Engineer: The site on this DUF4222 domain-containing protein, from the Klebsiella/Raoultella group, mixes exposed backbone, a histidine and a tryptophan with a helix bearing both greasy and acidic side chains. How does an antibody Fv cover the nonpolar parts while satisfying the polar ones?

The target is: MFKLIQRGQVYADSHGWPVLIHSSDDKTVRYWRQGRINTASMDRFQNDFEPLSREEAHQIRAELEQSEHIKKLRAQRAA

The starting Fv is: VH: QITLKESGPTLVKPTQTLTLTCTFSGFSLNDIFISISWIRQPPGKALEWLASIQGYGFKKYNPSLKSRLTVTKDTSKNQVVLTMTNMDPVDTATYYCARYDETDPGYWGQGTLVTVSS VL: DIQMTQSPSSLSTSVGDRVTITCRASQDVYKLDAWYQQKPGKAPKLLIYDTSKLHSGVASRFSGSGSGTDFTFTISSLQPEDVATYFCQQIYRMRWTFGQGTKLEIK

In silico complex, binder last:
Amino acid sequence: MFKLIQRGQVYADSHGWPVLIHSSDDKTVRYWRQGRINTASMDRFQNDFEPLSREEAHQIRAELEQSEHIKKLRAQRAA
Amino acid sequence: QITLKESGPTLVKPTQTLTLTCTFSGFSLNDIFISISWIRQPPGKALEWLASIQGYGFKKYNPSLKSRLTVTKDTSKNQVVLTMTNMDPVDTATYYCARYDETDPGYWGQGTLVTVSS
Amino acid sequence: DIQMTQSPSSLSTSVGDRVTITCRASQDVYKLDAWYQQKPGKAPKLLIYDTSKLHSGVASRFSGSGSGTDFTFTISSLQPEDVATYFCQQIYRMRWTFGQGTKLEIK
């Protein structure tokens, strides 16, 4: 069963760190982590990352989005 | 300062259930980016990971032991609890809890030796 | 799952010698999570994290390097207090994998 990787989904990376999906295509997945956009190959993403349940994602999505946005804004101002 | 300490029985009979508690201070599992892991080491042997739990509740278990393991947390008490069912003499080991944080790693409890014998 | 293959399994050498220990991952990793030192009856002590970062309070004779699948731990000049077992460690999909250890002794 193939699962679509869509903007707004929350996954855990290899260390359990939650990441927020930005976008994907047939070759890559882009996601927010620690205030930055990251890119992984589709193969590596499917091997290394695991989706959170809808309930788990709901509990932390607002905080994660706010945290990553604020870190991005602060990084832009410091540059 | 960050500290962790394992507590529970040091002698368990075969088939019994082991319950170990990791009590920590200097941080909270309300931080969604921190995890606590359980690791064991049989005498003279390599370290073996058992289970992990994240602050947001995500759990992982060693696949070879998954049917025997349960990890839970009590954030208000700063505790993580490991339960391992159907203990056997081969499970004799020192059991550690350890904190993982990507930016400040390397905090382990002192360990507790659990001996399983009749 | 990732396997970490550590070599050598034991090493006996002289005070002042350079010591090199390697870990090989069964697949490419971004970085090696840790190198630990463990003395009998004690919990592992973190020496190096993120491949090459020296943990606070650790002597500068300890270092780490590597990329991809091959990672190296080095003691530039062996001291008597460095007699211990050394482990590499990796986290993959929240699973912890340890190297089997290298027992280091002085001749």

Analyst: Every structure and binding effect here is computed, not measured. Numbering runs sequentially along each chain, not by an antibody scheme.

Engineer: Heavy-chain F33 rests on target W17 and P18, while heavy-chain E102 touches W17 and pairs with target R33. With F33N/E102I, is binding tightened or loosened?

Analyst: Seemingly neither, in the prediction, so the start remains the running best. Both new residues touch only W17, suggesting that the salt bridge is dispensable.

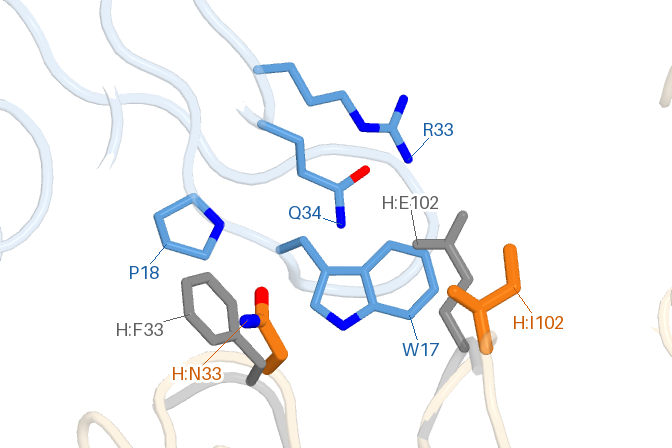
Heavy-chain F33N/E102I near target W17, P18 and R33, with old side chains gray, new ones orange and target residues blue. Dashes in these pictures mark polar contacts in a single prediction; the description keeps to bonds found in a majority of the models.

Engineer: Light-chain Q27 has no steady contact, while light-chain R93 bonds to the target's S14 and N47 backbone and pairs with E50. Up, down or flat: how does light-chain Q27R/R93E with heavy-chain E102D affect binding?

Analyst: Down, as modelled. D102 preserves its contacts and R27 grazes target D48, but E93 retains only the S14 bond. An acid near target D48 and E50 probably hurts, though no swap is isolated.

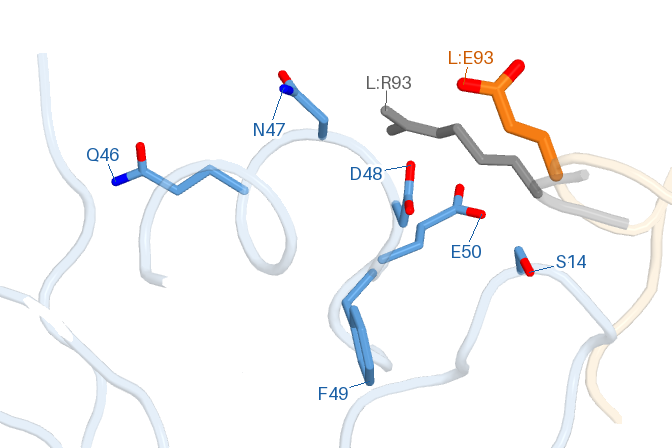
Light-chain R93E beside target S14, N47, D48 and E50.

Engineer: Light-chain R95 has no stable target contact. Light-chain R95P with heavy-chain F33N/E102I: keep or toss?

Analyst: Toss; predicted binding worsens greatly, with no reliable docking. The heavy-chain pair alone is neutral, which implicates proline, perhaps through distortion of the light chain's third binding loop.

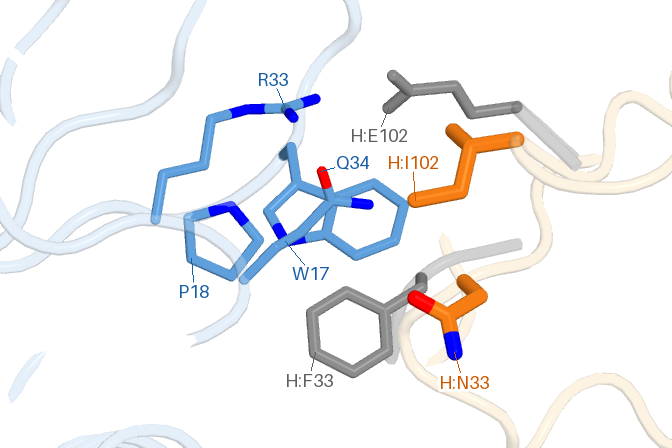
Heavy-chain F33N/E102I laid onto the earlier pose, near target W17 and R33.

Engineer: What does heavy-chain F33W, enlarging the ring on target W17 and P18, do to binding?

Analyst: It strengthens predicted binding, and this design becomes the running best. Tryptophan holds both contacts and reaches target Q34 and L64, so it likely helps by spanning strand and helix.

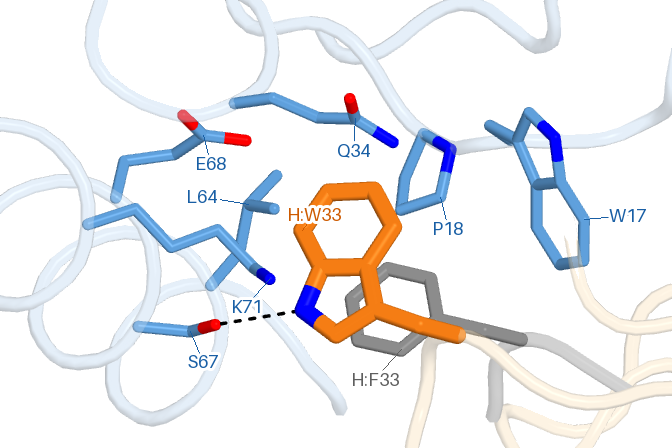
Heavy-chain F33W among target W17, P18, Q34 and L64.

Engineer: Besides that tryptophan's packing, heavy-chain K60 pairs with target E50, and light-chain Y92 bonds to target N47 and D48. Does heavy-chain W33G/K60Y with light-chain Y92R tighten or loosen binding?

Analyst: It loosens sharply, by the look of the prediction. No trustworthy pose emerges, so blame cannot be assigned among the swaps.

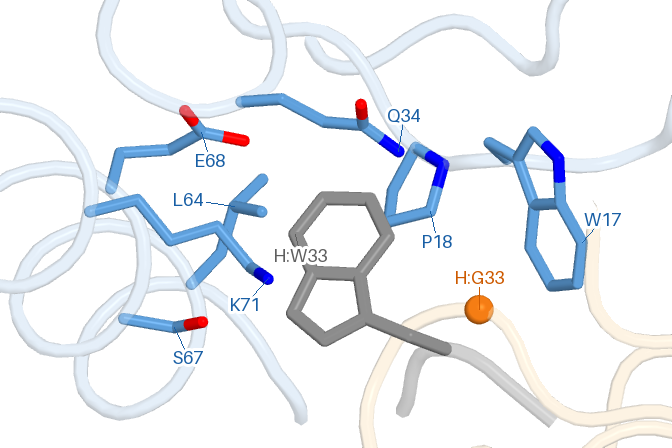
Heavy-chain W33G laid onto the earlier pose, near target W17, P18 and L64.

Engineer: Heavy-chain I32 grazes target W17, P18 and L64; light-chain M94 bonds backbone to backbone with target S14 and covers G16. Up, down or flat for heavy-chain I32W with light-chain M94Q?

Analyst: Far down, as computed. W32 lies against target P18, I60, E63 and L64, and Q94 bonds to the target's H15 backbone. Contacts with target L52 and N47 slip elsewhere, but that hardly explains such a fall.

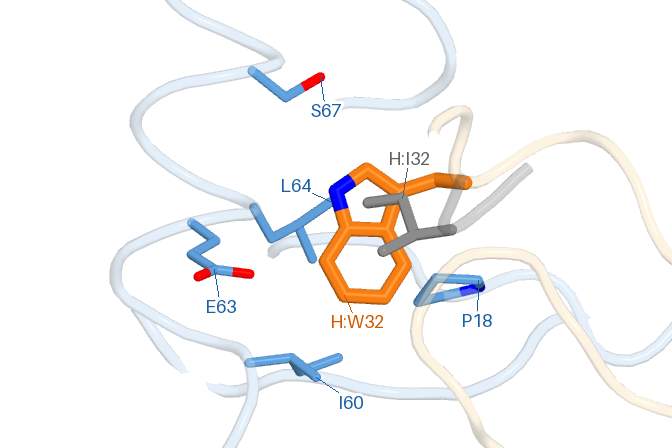
Heavy-chain I32W beside target P18, I60, E63 and L64.

Engineer: Heavy-chain W33 spans target W17, P18, Q34 and L64. W33Q: keep or toss?

Analyst: Toss; expected binding worsens. Glutamine reaches only W17, presumably lacking the broad face needed to cover this patch.

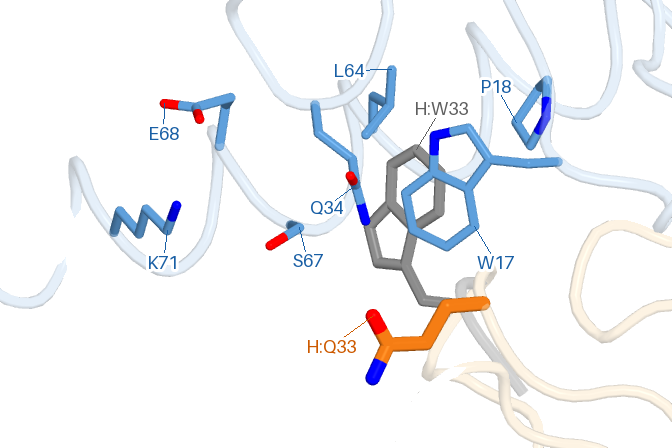
Heavy-chain W33Q among target W17, P18, Q34 and L64.

Engineer: Light-chain D33 hydrogen-bonds to target H15. What does D33I do?

Analyst: It greatly weakens predicted binding and leaves the pose uncertain. Isoleucine's side chain cannot hydrogen-bond, so the histidine probably loses an important partner.

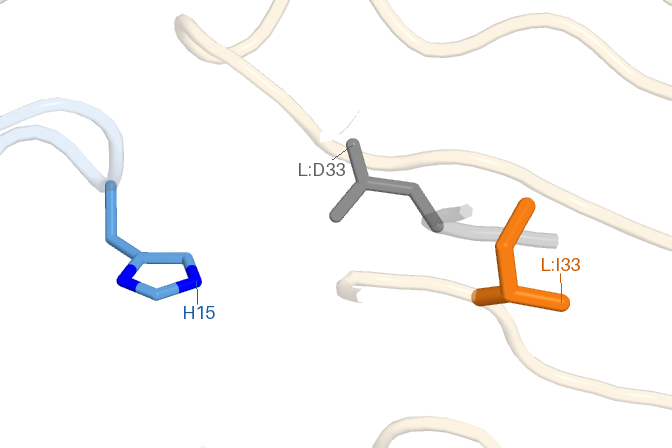
Light-chain D33I beside target H15.

Engineer: Heavy-chain I32P/Q54M/K60Y alters I32's glancing contacts, Q54's bond to the target's G16 backbone and K60's bridge to target E50. Tightened or loosened?

Analyst: Loosened, the prediction suggests. P32 meets target L64 and S67, M54 covers G16 and W17, and Y60 makes little contact. The added packing may not repay the lost polar bonds.

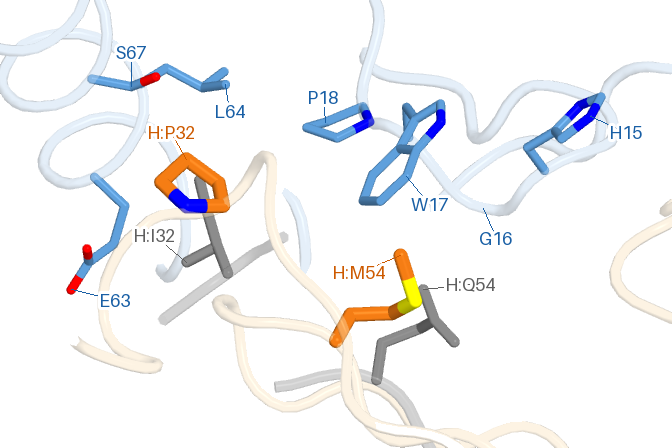
Heavy-chain I32P/Q54M near target G16, W17, L64 and S67.

Engineer: Heavy-chain Y100 leans on target H15 and W17. Up, down or flat for Y100Q?

Analyst: Flat, as modelled, so tyrosine stays. Glutamine still touches W17, and a ring against H15 seems optional here.

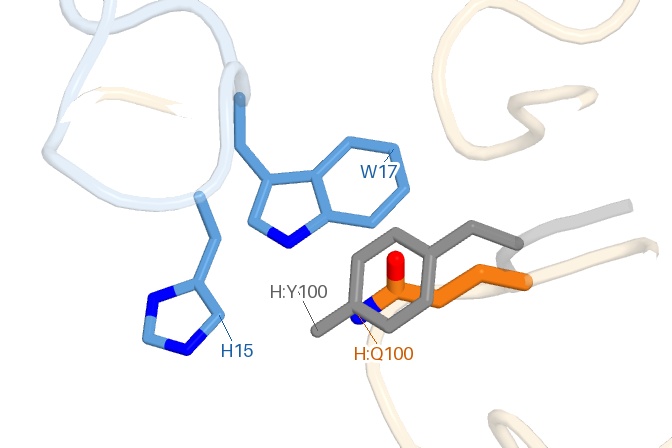
Heavy-chain Y100Q beside target H15 and W17.

Engineer: Heavy-chain W33E/Q54Y/Y100F changes residues covering the target from H15 to P18. Keep or toss?

Analyst: Either; predicted binding is about the same, and the running best stands. E33 pairs with target K71, Y54 bonds to the H15 backbone and covers G16 and W17, and F100 skims W17. These gains may offset losing tryptophan.

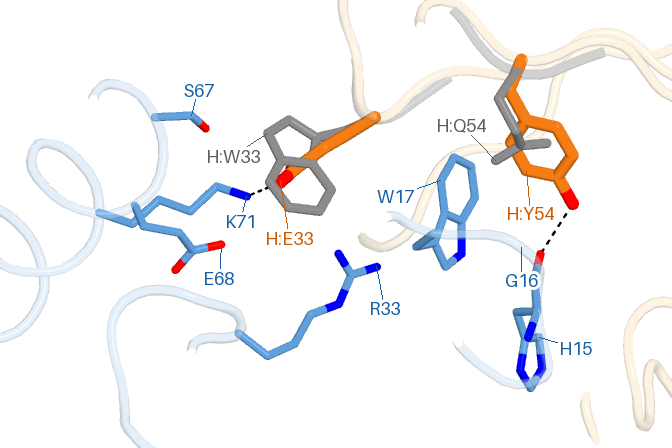
Heavy-chain W33E/Q54Y near target H15, G16, W17 and K71.

Engineer: Heavy-chain Y56 bonds to the target's G16 backbone and touches P18, L52 and I60. Heavy-chain E102 still pairs with target R33, and light-chain M94 holds target S14. What does heavy-chain Y56I/E102Q with light-chain M94Q do?

Analyst: It strengthens computed binding, and all these swaps enter the running best. I56 lies on target Q59, I60 and E63, Q102 bonds to W17, and Q94 to the H15 backbone, while heavy-chain K60 loses its salt bridge. Isoleucine may suit the helix, but no swap earns sole credit.

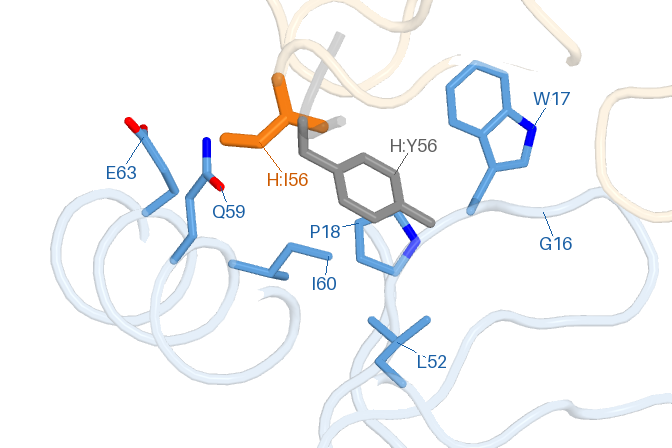
Heavy-chain Y56I near target G16, Q59, I60 and E63.

Engineer: Light-chain D28 now pairs with target R44, light-chain Y30 rests against it, and light-chain Y92 contacts target S14 and D48. With D28G/Y30F/Y92R, tightened or loosened?

Analyst: Loosened, by the look of the model. R92 bonds to the target's N47 backbone, but G28 and F30 disengage. Losing hold of R44 and D48 is a plausible cause.

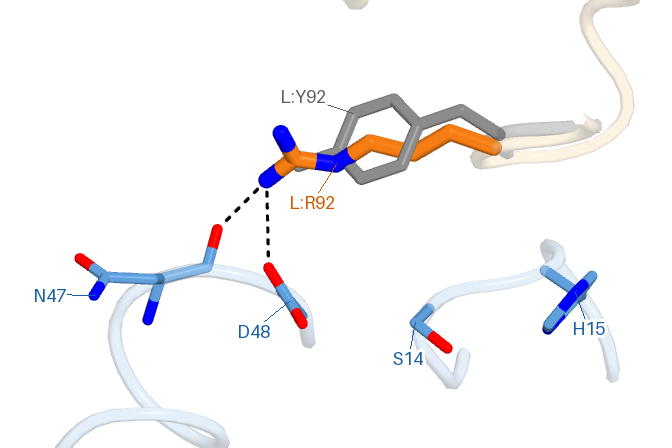
Light-chain Y92R beside target S14, N47 and D48.

Engineer: Heavy-chain F58 sits against target E56 and I60. Up, down or flat for F58R?

Analyst: Down, in the prediction, despite salt bridges to target E50 and E56. Heavy-chain W33 loses target Q34 and heavy-chain Q102 loses its W17 bond, so the new pairing may cost fit elsewhere in this design.

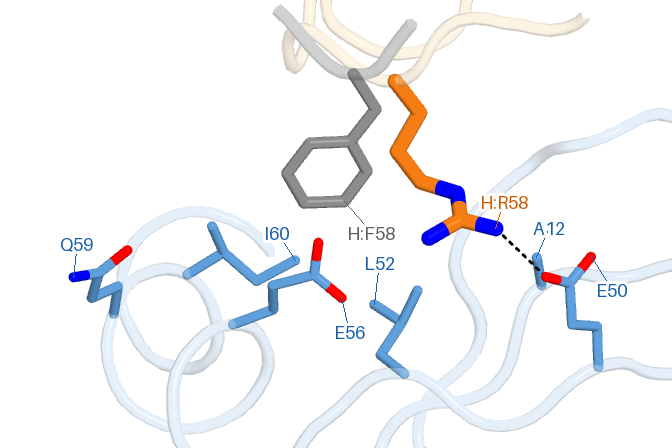
Heavy-chain F58R among target E50, L52, E56 and I60.

Engineer: Heavy-chain I56 lies along the target helix, and heavy-chain Q102 contacts target H15 and W17. I56K/Q102F: keep or toss?

Analyst: Toss; modelled binding worsens. K56 pairs with target E63, and F102 covers target W17, R33 and Q34. Heavy-chain W33 loses those last two, hinting that the rings compete, and heavy-chain D31 nears the like-charged E63.

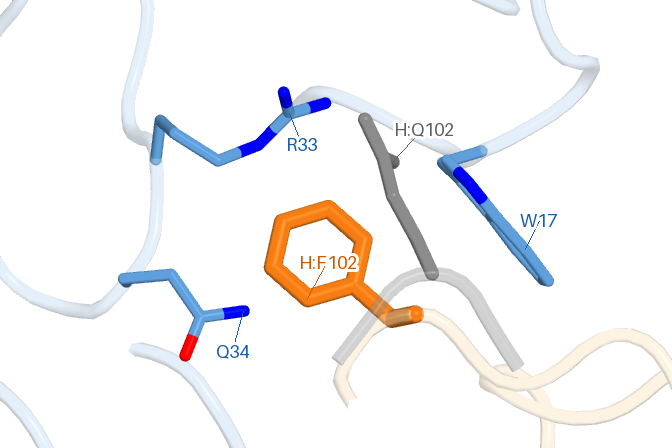
Heavy-chain Q102F near target W17, R33 and Q34, with the old binder laid onto the new pose.

Engineer: Heavy-chain W33 and F58 both touch the target helix, and light-chain D33 bonds to target H15. What does heavy-chain W33G/F58R with light-chain D33L do?

Analyst: It weakens predicted binding severely, leaving no dependable pose. Each position has already suffered from a lone swap, so several losses may combine.

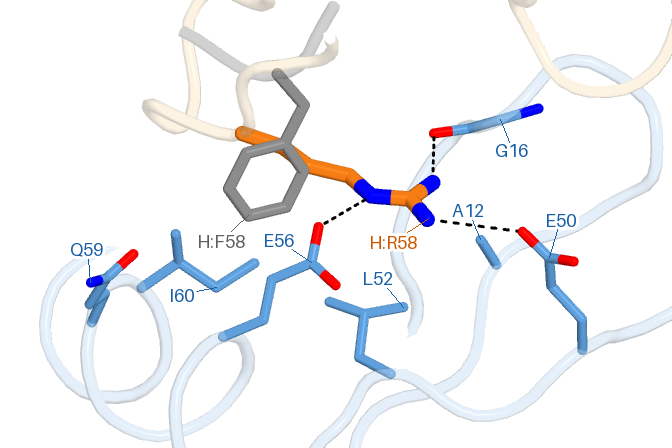
Heavy-chain F58R near target E50, E56 and I60.

Engineer: Heavy-chain W33 covers target W17, P18, R33, Q34 and L64, and light-chain Q94 bonds to the target's H15 backbone. With heavy-chain W33G and light-chain Q94M, tightened or loosened?

Analyst: Greatly loosened, as computed. M94 bonds to the target's S14 backbone and touches A12, G16 and E50, but G33 merely brushes W17. The missing ring is the likelier cause.

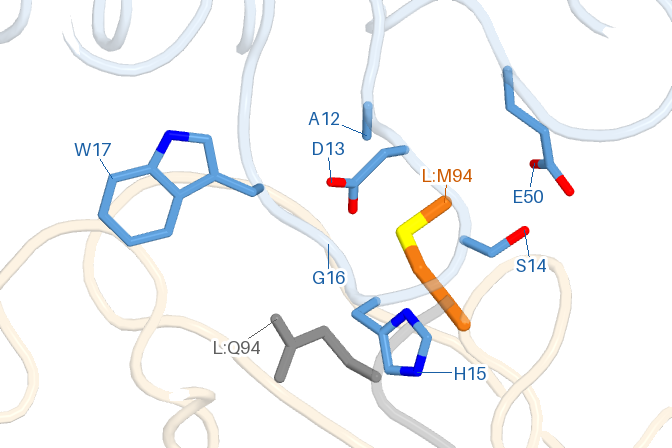
Light-chain Q94M beside target A12, S14, H15, G16 and E50.

Engineer: From heavy-chain F58 on target E56 and I60, and light-chain Q94 on target H15 and G16, is F58R with Q94M up, down or flat?

Analyst: Up, in the prediction, making this the running best. R58 pairs with target E56, touches P18 and bonds to the G16 backbone, while M94 keeps the backbone-to-backbone bond with H15. Only light-chain Q94M separates this design from F58R alone, so methionine may let the arginine settle differently.

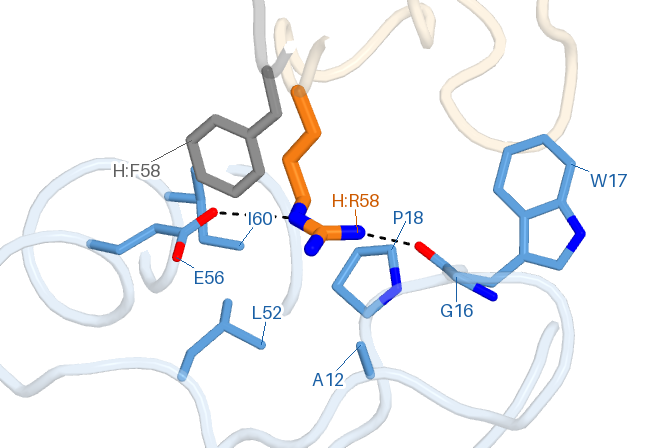
Heavy-chain F58R among target G16, P18 and E56.

Engineer: Which design is best overall?

Analyst: That one, with predicted binding far better than the start's. It carries heavy-chain F33W/Y56I/F58R/E102Q and the starting light chain.

Its sequence is: VH: QITLKESGPTLVKPTQTLTLTCTFSGFSLNDIWISISWIRQPPGKALEWLASIQGIGRKKYNPSLKSRLTVTKDTSKNQVVLTMTNMDPVDTATYYCARYDQTDPGYWGQGTLVTVSS VL: DIQMTQSPSSLSTSVGDRVTITCRASQDVYKLDAWYQQKPGKAPKLLIYDTSKLHSGVASRFSGSGSGTDFTFTISSLQPEDVATYFCQQIYRMRWTFGQGTKLEIK

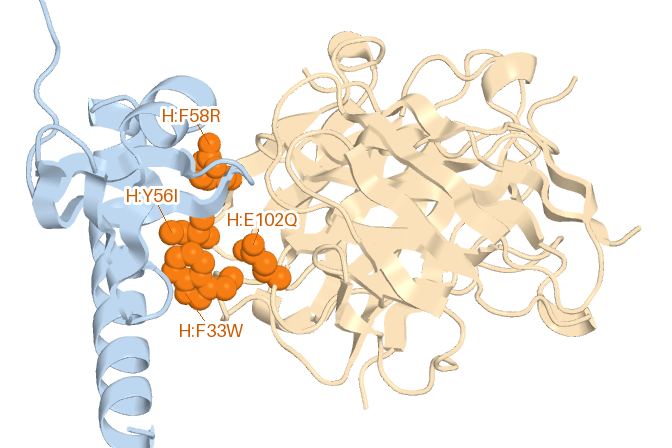
The whole final complex, target pale blue and binder pale orange, with side chains that differ from the start as orange spheres.

Engineer: What does this target want from a binder?

Analyst: The predictions most clearly favor a broad aromatic at heavy-chain 33, spanning target W17 and L64, and a hydrogen-bonding aspartate at light-chain 33 for target H15. They also favor keeping light-chain Y92 and R93 against target N47, D48 and E50, with that loop's backbone bonded to target S14 and H15.

Other preferences rest on combined swaps: heavy-chain I56 on the helix, a polar heavy-chain Q102 near target R33, and heavy-chain R58 facing target E56, provided light-chain 94 is methionine. Heavy-chain 100 appears more tolerant.

The predictions disfavor glycine at heavy-chain 33, greasy residues at light-chain 33, proline at light-chain 95 and probably an acid at light-chain 93. An added salt bridge or larger side chain is not enough by itself, and needs judging alongside the contacts it displaces.